The target is a zonular occludens toxin domain-containing protein from the Vibrio harveyi group.

Target sequence: MIYAISGRPGGGKTYEAVAYHIIPAIKDGRKVITNITLNIDWFVKIFGVEVRELIKIVDGRLTDFGSTSRPFSQIEDYSDEWRNENGQGPLYVVDEAHMSLPSRGLPAPILEWYSIHRHYGVDIILLTQNLRKLHRDIKDMVEVTYRCTKNTAMGSDKSYTKKVQDGCNGEVVNTATRFYKSEFFPFYKSHSQSNKAVVEAQAKDIRPFWKRGIGSRSCFTFRCRLAVQYLGLVVRW

Starting minibinder sequence: QQEEPRKKKMKLFDKLFDLLEREQEISEQESSSDETEEEREERAQALEQNDQEMEELFAELMKVIEEEDQ

Backbone model:
Amino acid sequence: MIYAISGRPGGGKTYEAVAYHIIPAIKDGRKVITNITLNIDWFVKIFGVEVRELIKIVDGRLTDFGSTSRPFSQIEDYSDEWRNENGQGPLYVVDEAHMSLPSRGLPAPILEWYSIHRHYGVDIILLTQNLRKLHRDIKDMVEVTYRCTKNTAMGSDKSYTKKVQDGCNGEVVNTATRFYKSEFFPFYKSHSQSNKAVVEAQAKDIRPFWKRGIGSRSCFTFRCRLAVQYLGLVVRW
Amino acid sequence: QQEEPRKKKMKLFDKLFDLLEREQEISEQESSSDETEEEREERAQALEQNDQEMEELFAELMKVIEEEDQ
């Protein structure tokens, strides 16, 4: 099955993919192949060392022209032979899918691989901020789209709205509010956390945040943020 | 007689994930303008209780991880 998760950066796409698709697949013993920056050491702490065999990260490769090829832009990125006891293949989770599967220049072998993905027993999740930039034939194969929008109406940065659409352009058939649970943040690194702000956030999270008092809801936030930093220290041992 | 740390972690994590699903169920009870103030408050209390349970399970999970690292 091919799913899409769409929305602006920071709108919940990566959290949705990790918490509701990647982690459940790993819990069920299914291999995950992704270009999301997963914290593999944290997966090992929870699931044991064997989980390393269930996670494959696809990175960009340096080309002969001195640029980096995009993850999932070459057919070799799709050649994994892993199968579970039931013959089910991996779950592929392609972040920034519009860059890997562009409307122009998509190699025919990749397009064919997607069109016959059921013969390989795989499931595929495509994350993109812009479905319009995704190759048209790939969009036509998407069975369900999850649209994730950050909720800012009441100044809340702790939730997002998930809308479920049939295909890419169908009617919304379900809507849910989902809350970010910082218990799941240790499993991955978001793009905003991977920039220069990571250094400043570490300093702020260690000293100023832990020193300040706790409001009516900050007890939950305080414990979750402490747990994220504590897990980072444990992983480094 | 004693539970292995690995089995204990998995049990705690499974419960944590069950609470994540329960949050979805509570949030899906959200209705349009027909919802009474009492119903809205009951849903908010259920969500807060669910958060508290998740925090408690996560704290217990972190203890198990700390003990395992020693």

None of these binders was made or tested; their structures and binding effects are all predictions.

Is the binder swap F13N predicted to be beneficial, detrimental or neutral?

Strongly detrimental. Phe13, on the binder's first helix, nestles among the target's Ile23, Lys27, Ile46, Phe47, Phe184 and Phe187. With asparagine there, the binder cannot be placed reliably on the target. A small polar amide is probably a poor substitute for an aromatic ring in this largely hydrophobic pocket. The starting design remains the running best.

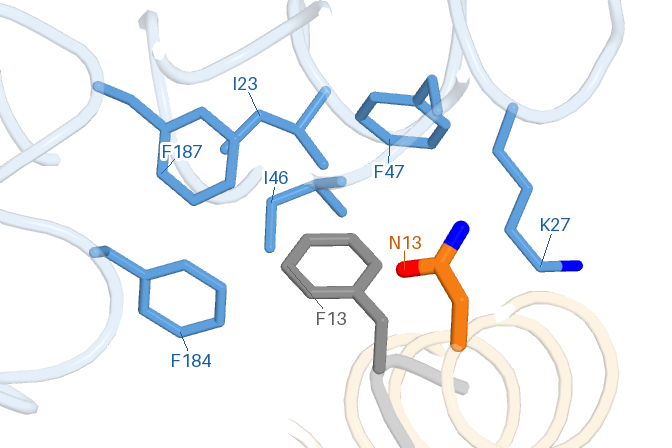
F13N, with the old side chain in gray, the new one in orange, and target residues Ile23, Lys27, Ile46, Phe47, Phe184 and Phe187 in blue. Here and below, any dashes link polar atoms that lie close in one sampled model; only those that persist from model to model count as bonds in the text.

What is the expected effect of I65L on binding?

Essentially none is expected. Ile65, on the binder's second helix, rests against the target's Trp42. Leucine keeps that contact and also reaches target Lys45. The two similarly sized hydrophobic side chains seem interchangeable here, and the swap is not kept.

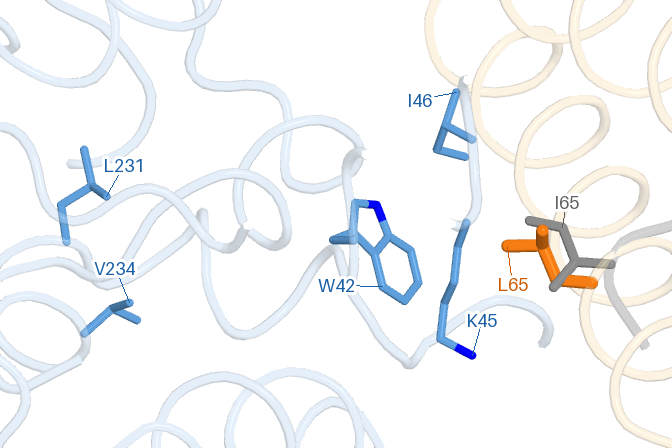
I65L beside target residues Trp42, Lys45 and Ile46.

Would you estimate that F58P strengthens, weakens or preserves binding?

It roughly preserves it, by this estimate. In the second helix, the binder's Phe58 touches target Glu183 and Ala227, while proline keeps only Glu183. The binder shifts, gaining contacts with target Ile46 and Phe47 but losing others, including the salt bridge from its Glu23 to target Lys181. These changes may offset each other, although proline usually strains a helix. The running best stands.

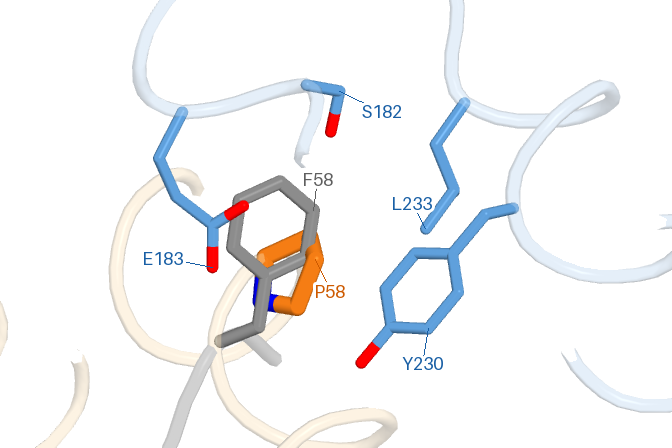
F58P near target Ser182 and Glu183, with the old binder overlaid on the new pose.

Which label fits the prediction for L20I: beneficial, detrimental or neutral?

Detrimental, by a wide margin. The binder's Leu20, in the first helix, lies against target Tyr20 and Phe184, but isoleucine reaches only Phe184. Nearby packing is also lost, as is the hydrogen bond from binder Gln24 to target Arg178. Branching closer to the backbone may leave isoleucine the wrong shape to span both rings. The variant is dropped.

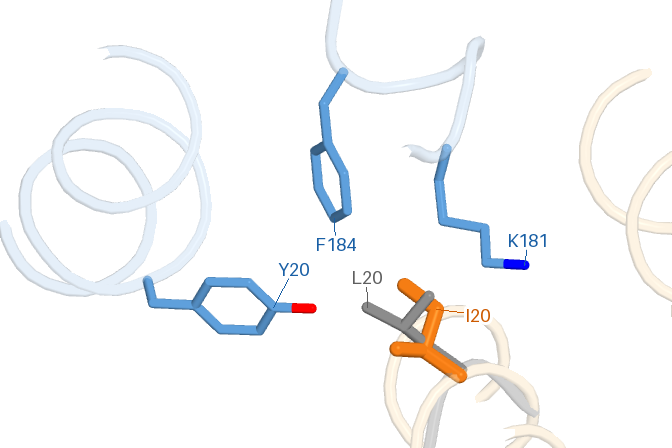
L20I with target Tyr20, Lys181 and Phe184.

How is F13T expected to affect binding?

It is expected to diminish binding greatly. Of the target pocket that surrounds the binder's Phe13, threonine touches only Lys27 and Phe47. Together with the asparagine variant, this suggests that the pocket needs a large nonpolar side chain to fill it. Phenylalanine stays.

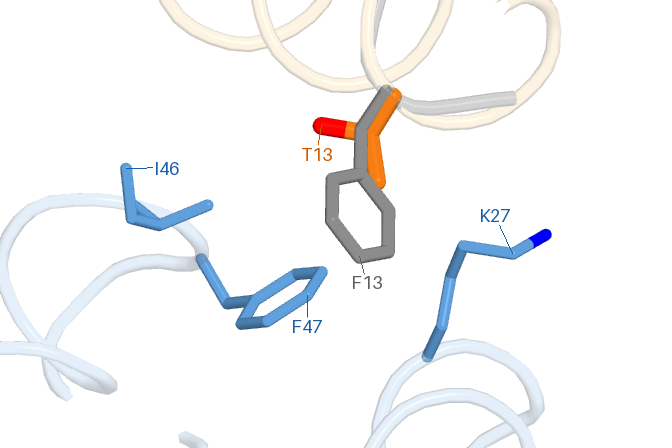
F13T with target Lys27, Ile46 and Phe47.

Does D14E strengthen, weaken or preserve predicted binding?

It weakens it, by this estimate. Asp14, on the binder's first helix, forms a salt bridge with target Lys27, whereas glutamate only grazes that lysine. The binder's Phe13 loses its contact with the lysine too. Since the charge is unchanged, the extra length probably misplaces the carboxylate. Aspartate is retained.

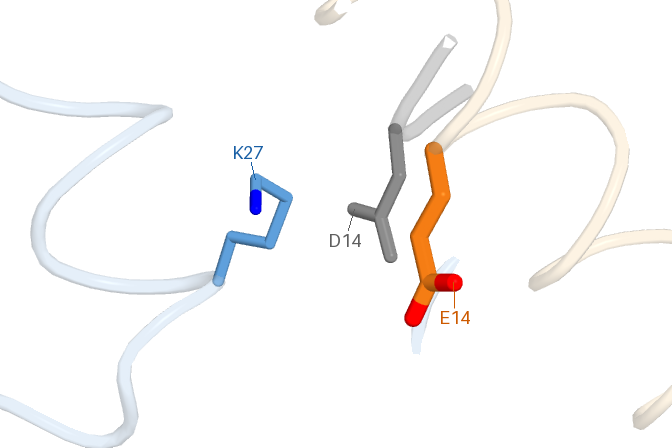
D14E beside target Lys27.

Would you call the computed effect of M10L beneficial, detrimental or neutral?

Beneficial. Met10, in the binder's first helix, leans on target Phe47, and leucine does the same in a shifted pose. The contacts alone do not explain the gain, though a less flexible hydrophobic side chain may settle more readily against the ring. This variant becomes the running best, and Leu10 is carried forward.

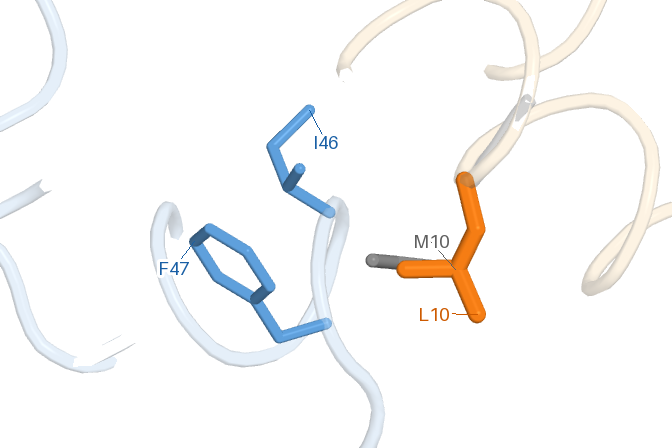
M10L with target Ile46 and Phe47.

What should E55Q be expected to do to binding?

It is expected to make little difference. In the running best, Glu55 on the binder's second helix touches target Trp210. The uncharged glutamine only brushes target Glu183 and Ala203, while binder Ala44 takes up contact with the tryptophan, perhaps compensating. The swap is not adopted.

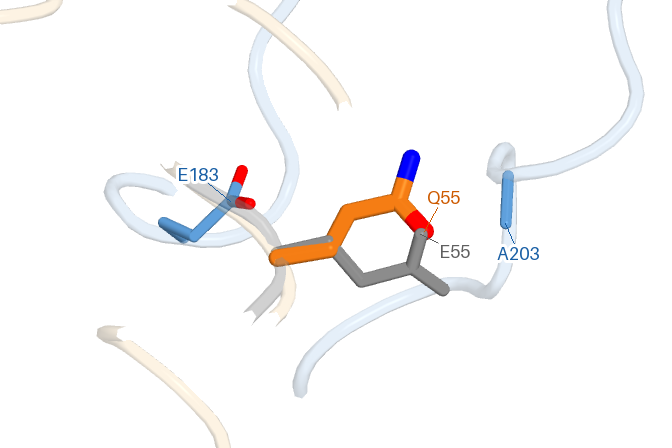
E55Q near target Glu183 and Ala203.

What is your best estimate for S31D: stronger, weaker or preserved binding?

Preserved, according to the prediction. Ser31 sits in a binder loop with no lasting hold on the target, and aspartate finds none either. The added charge apparently has no partner, and the running best is unchanged.

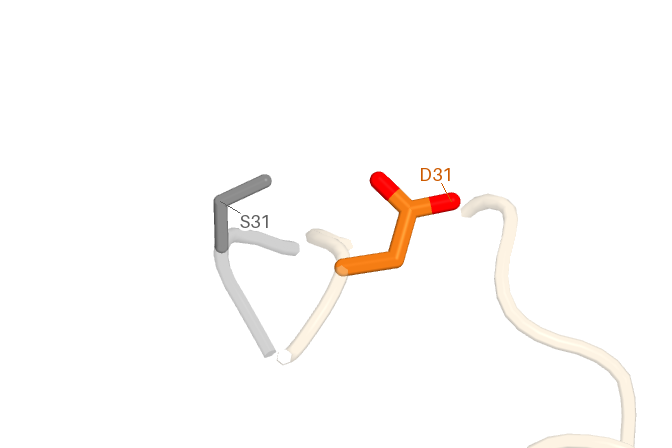
S31D, with no target residue close enough to draw.

Is the modelled effect of E30H beneficial, detrimental or neutral?

Neutral. At this neighboring position in the binder's loop, neither glutamate nor histidine engages the target consistently, which probably explains why such different chemistry is tolerated. Glutamate remains.

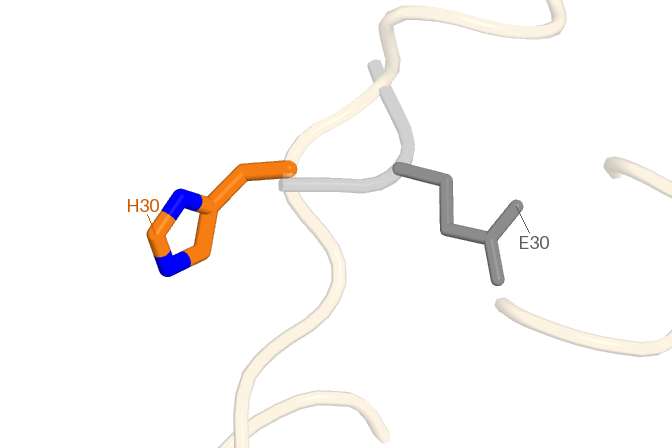
E30H, with no target residue within drawing range.

What effect on binding would you expect from Q24N?

No appreciable effect is expected. In the running best, Gln24 on the binder's first helix lies against target Arg178 and hydrogen-bonds to it. The shorter asparagine keeps that bond, adds one to target Tyr20 and moves its packing onto the tyrosine. Either amide seems to suit this polar spot, so an added hydrogen bond need not mean a gain. Glutamine stays.

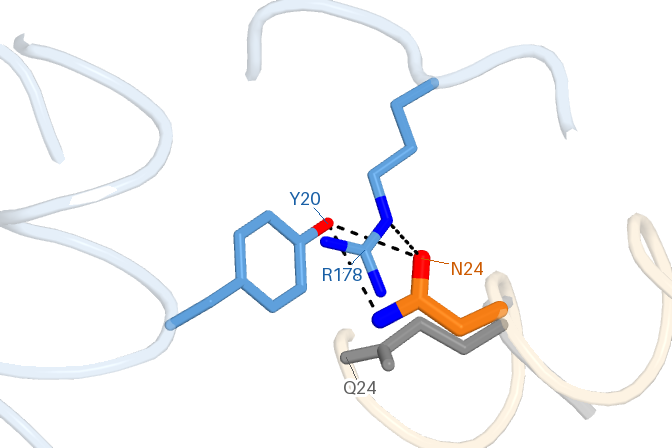
Q24N with target Tyr20 and Arg178.

Is M62Q estimated to strengthen, weaken or preserve binding?

It is estimated to preserve it. Met62, on the binder's second helix, contacts target Trp42, while the more polar glutamine has no stable partner. The binder's Phe58 moves onto that tryptophan and may cover the loss. The swap is not carried forward.

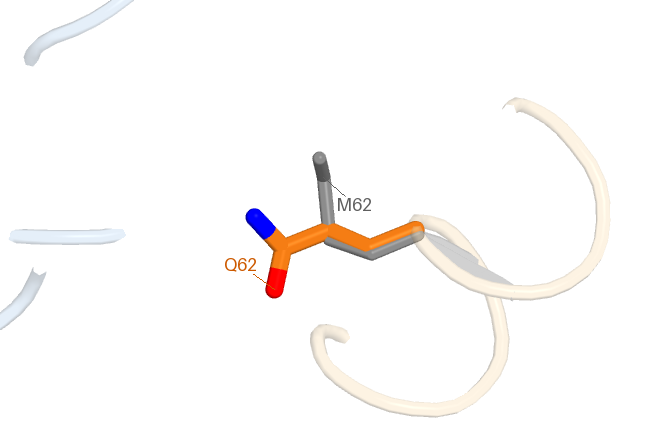
M62Q, with no target residue near enough to show.

Beneficial, detrimental or neutral: what is predicted for S27D?

Detrimental. Ser27, in the binder's first helix, only skims target Thr177, and so does aspartate, leaving the result unexplained by contacts. Possible causes include an unpaired charge at the edge of the interface. The running best keeps serine.

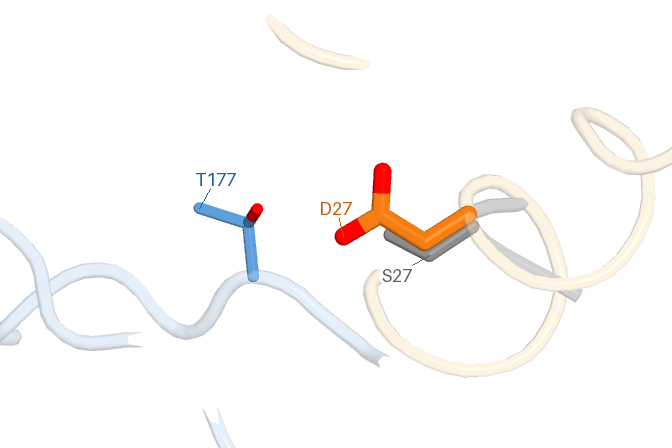
S27D beside target Thr177.

In short, what is L10A expected to do to binding?

It is expected to diminish it sharply. The binder's Leu10 presses against target Phe47, whereas alanine makes no sustained contact. Methionine and leucine both reach that ring, so a methyl group is probably too short. Leucine is retained.

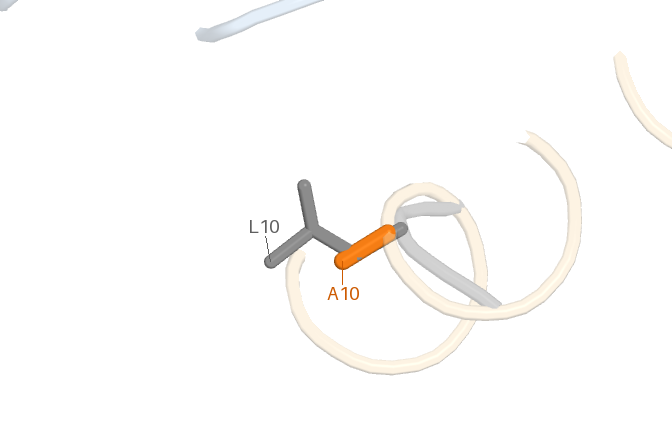
L10A, with no target residue close enough to appear.

By your estimate, does F17Y strengthen, weaken or preserve binding?

It strengthens it, as modelled. Phe17, on the binder's first helix, fits against target Ile23, Pro24, Lys27 and Phe184. Tyrosine keeps all of these contacts and adds a hydrogen bond to the backbone of target Ala19. The gain plausibly comes from a hydroxyl that finds a partner without sacrificing the ring's packing. This variant becomes the running best.

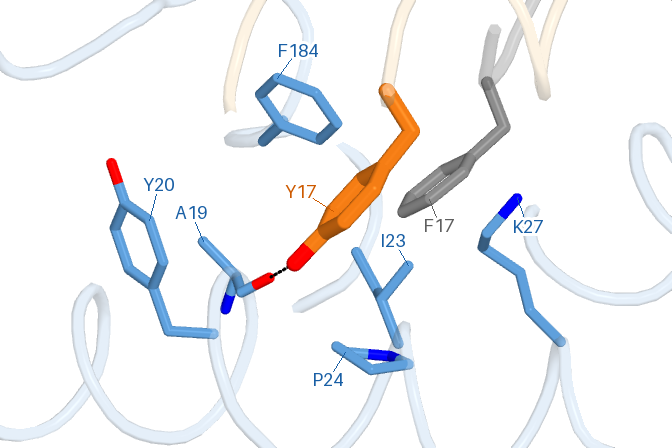
F17Y among target Ala19, Tyr20, Ile23, Pro24, Lys27 and Phe184.

The best design overall combines M10L and F17Y. It is predicted to bind far better than the start, and its interface is modelled with confidence.

Final sequence: QQEEPRKKKLKLFDKLYDLLEREQEISEQESSSDETEEEREERAQALEQNDQEMEELFAELMKVIEEEDQ

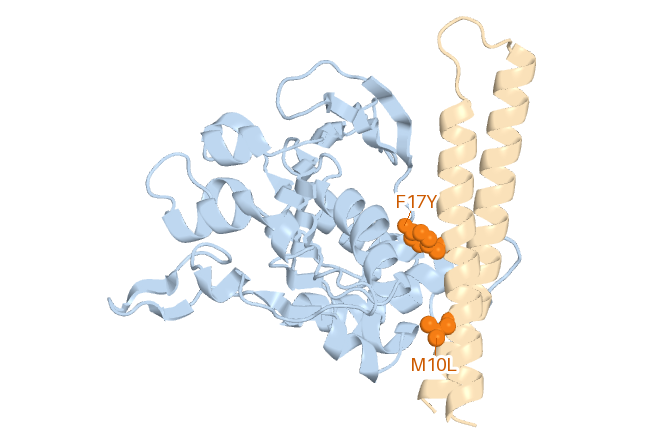
The whole final complex, with the target in pale blue, the binder in pale orange, and the M10L and F17Y side chains as orange spheres.

For this target, the predictions favor a binder whose first helix fills the hydrophobic surface around target Ile23, Phe47 and Phe184. On the binder, that means leucine at position 10, a large aromatic ring at 13, tyrosine at 17 to combine packing with a backbone hydrogen bond, and leucine at 20. Polar contacts border this core: binder Asp14 pairs with target Lys27, and either amide side chain at binder position 24 bonds to target Arg178.

The binder's second helix adds packing against target Trp42, Ile46 and Glu183, but the swaps tried there and in the loop leave predicted binding about the same. The predictions argue against small polar residues at binder position 13, alanine at 10 and aspartate at 27. They also disfavor the seemingly conservative L20I and D14E, suggesting that along the first helix, side-chain shape and reach matter even when charge and hydrophobic character are preserved.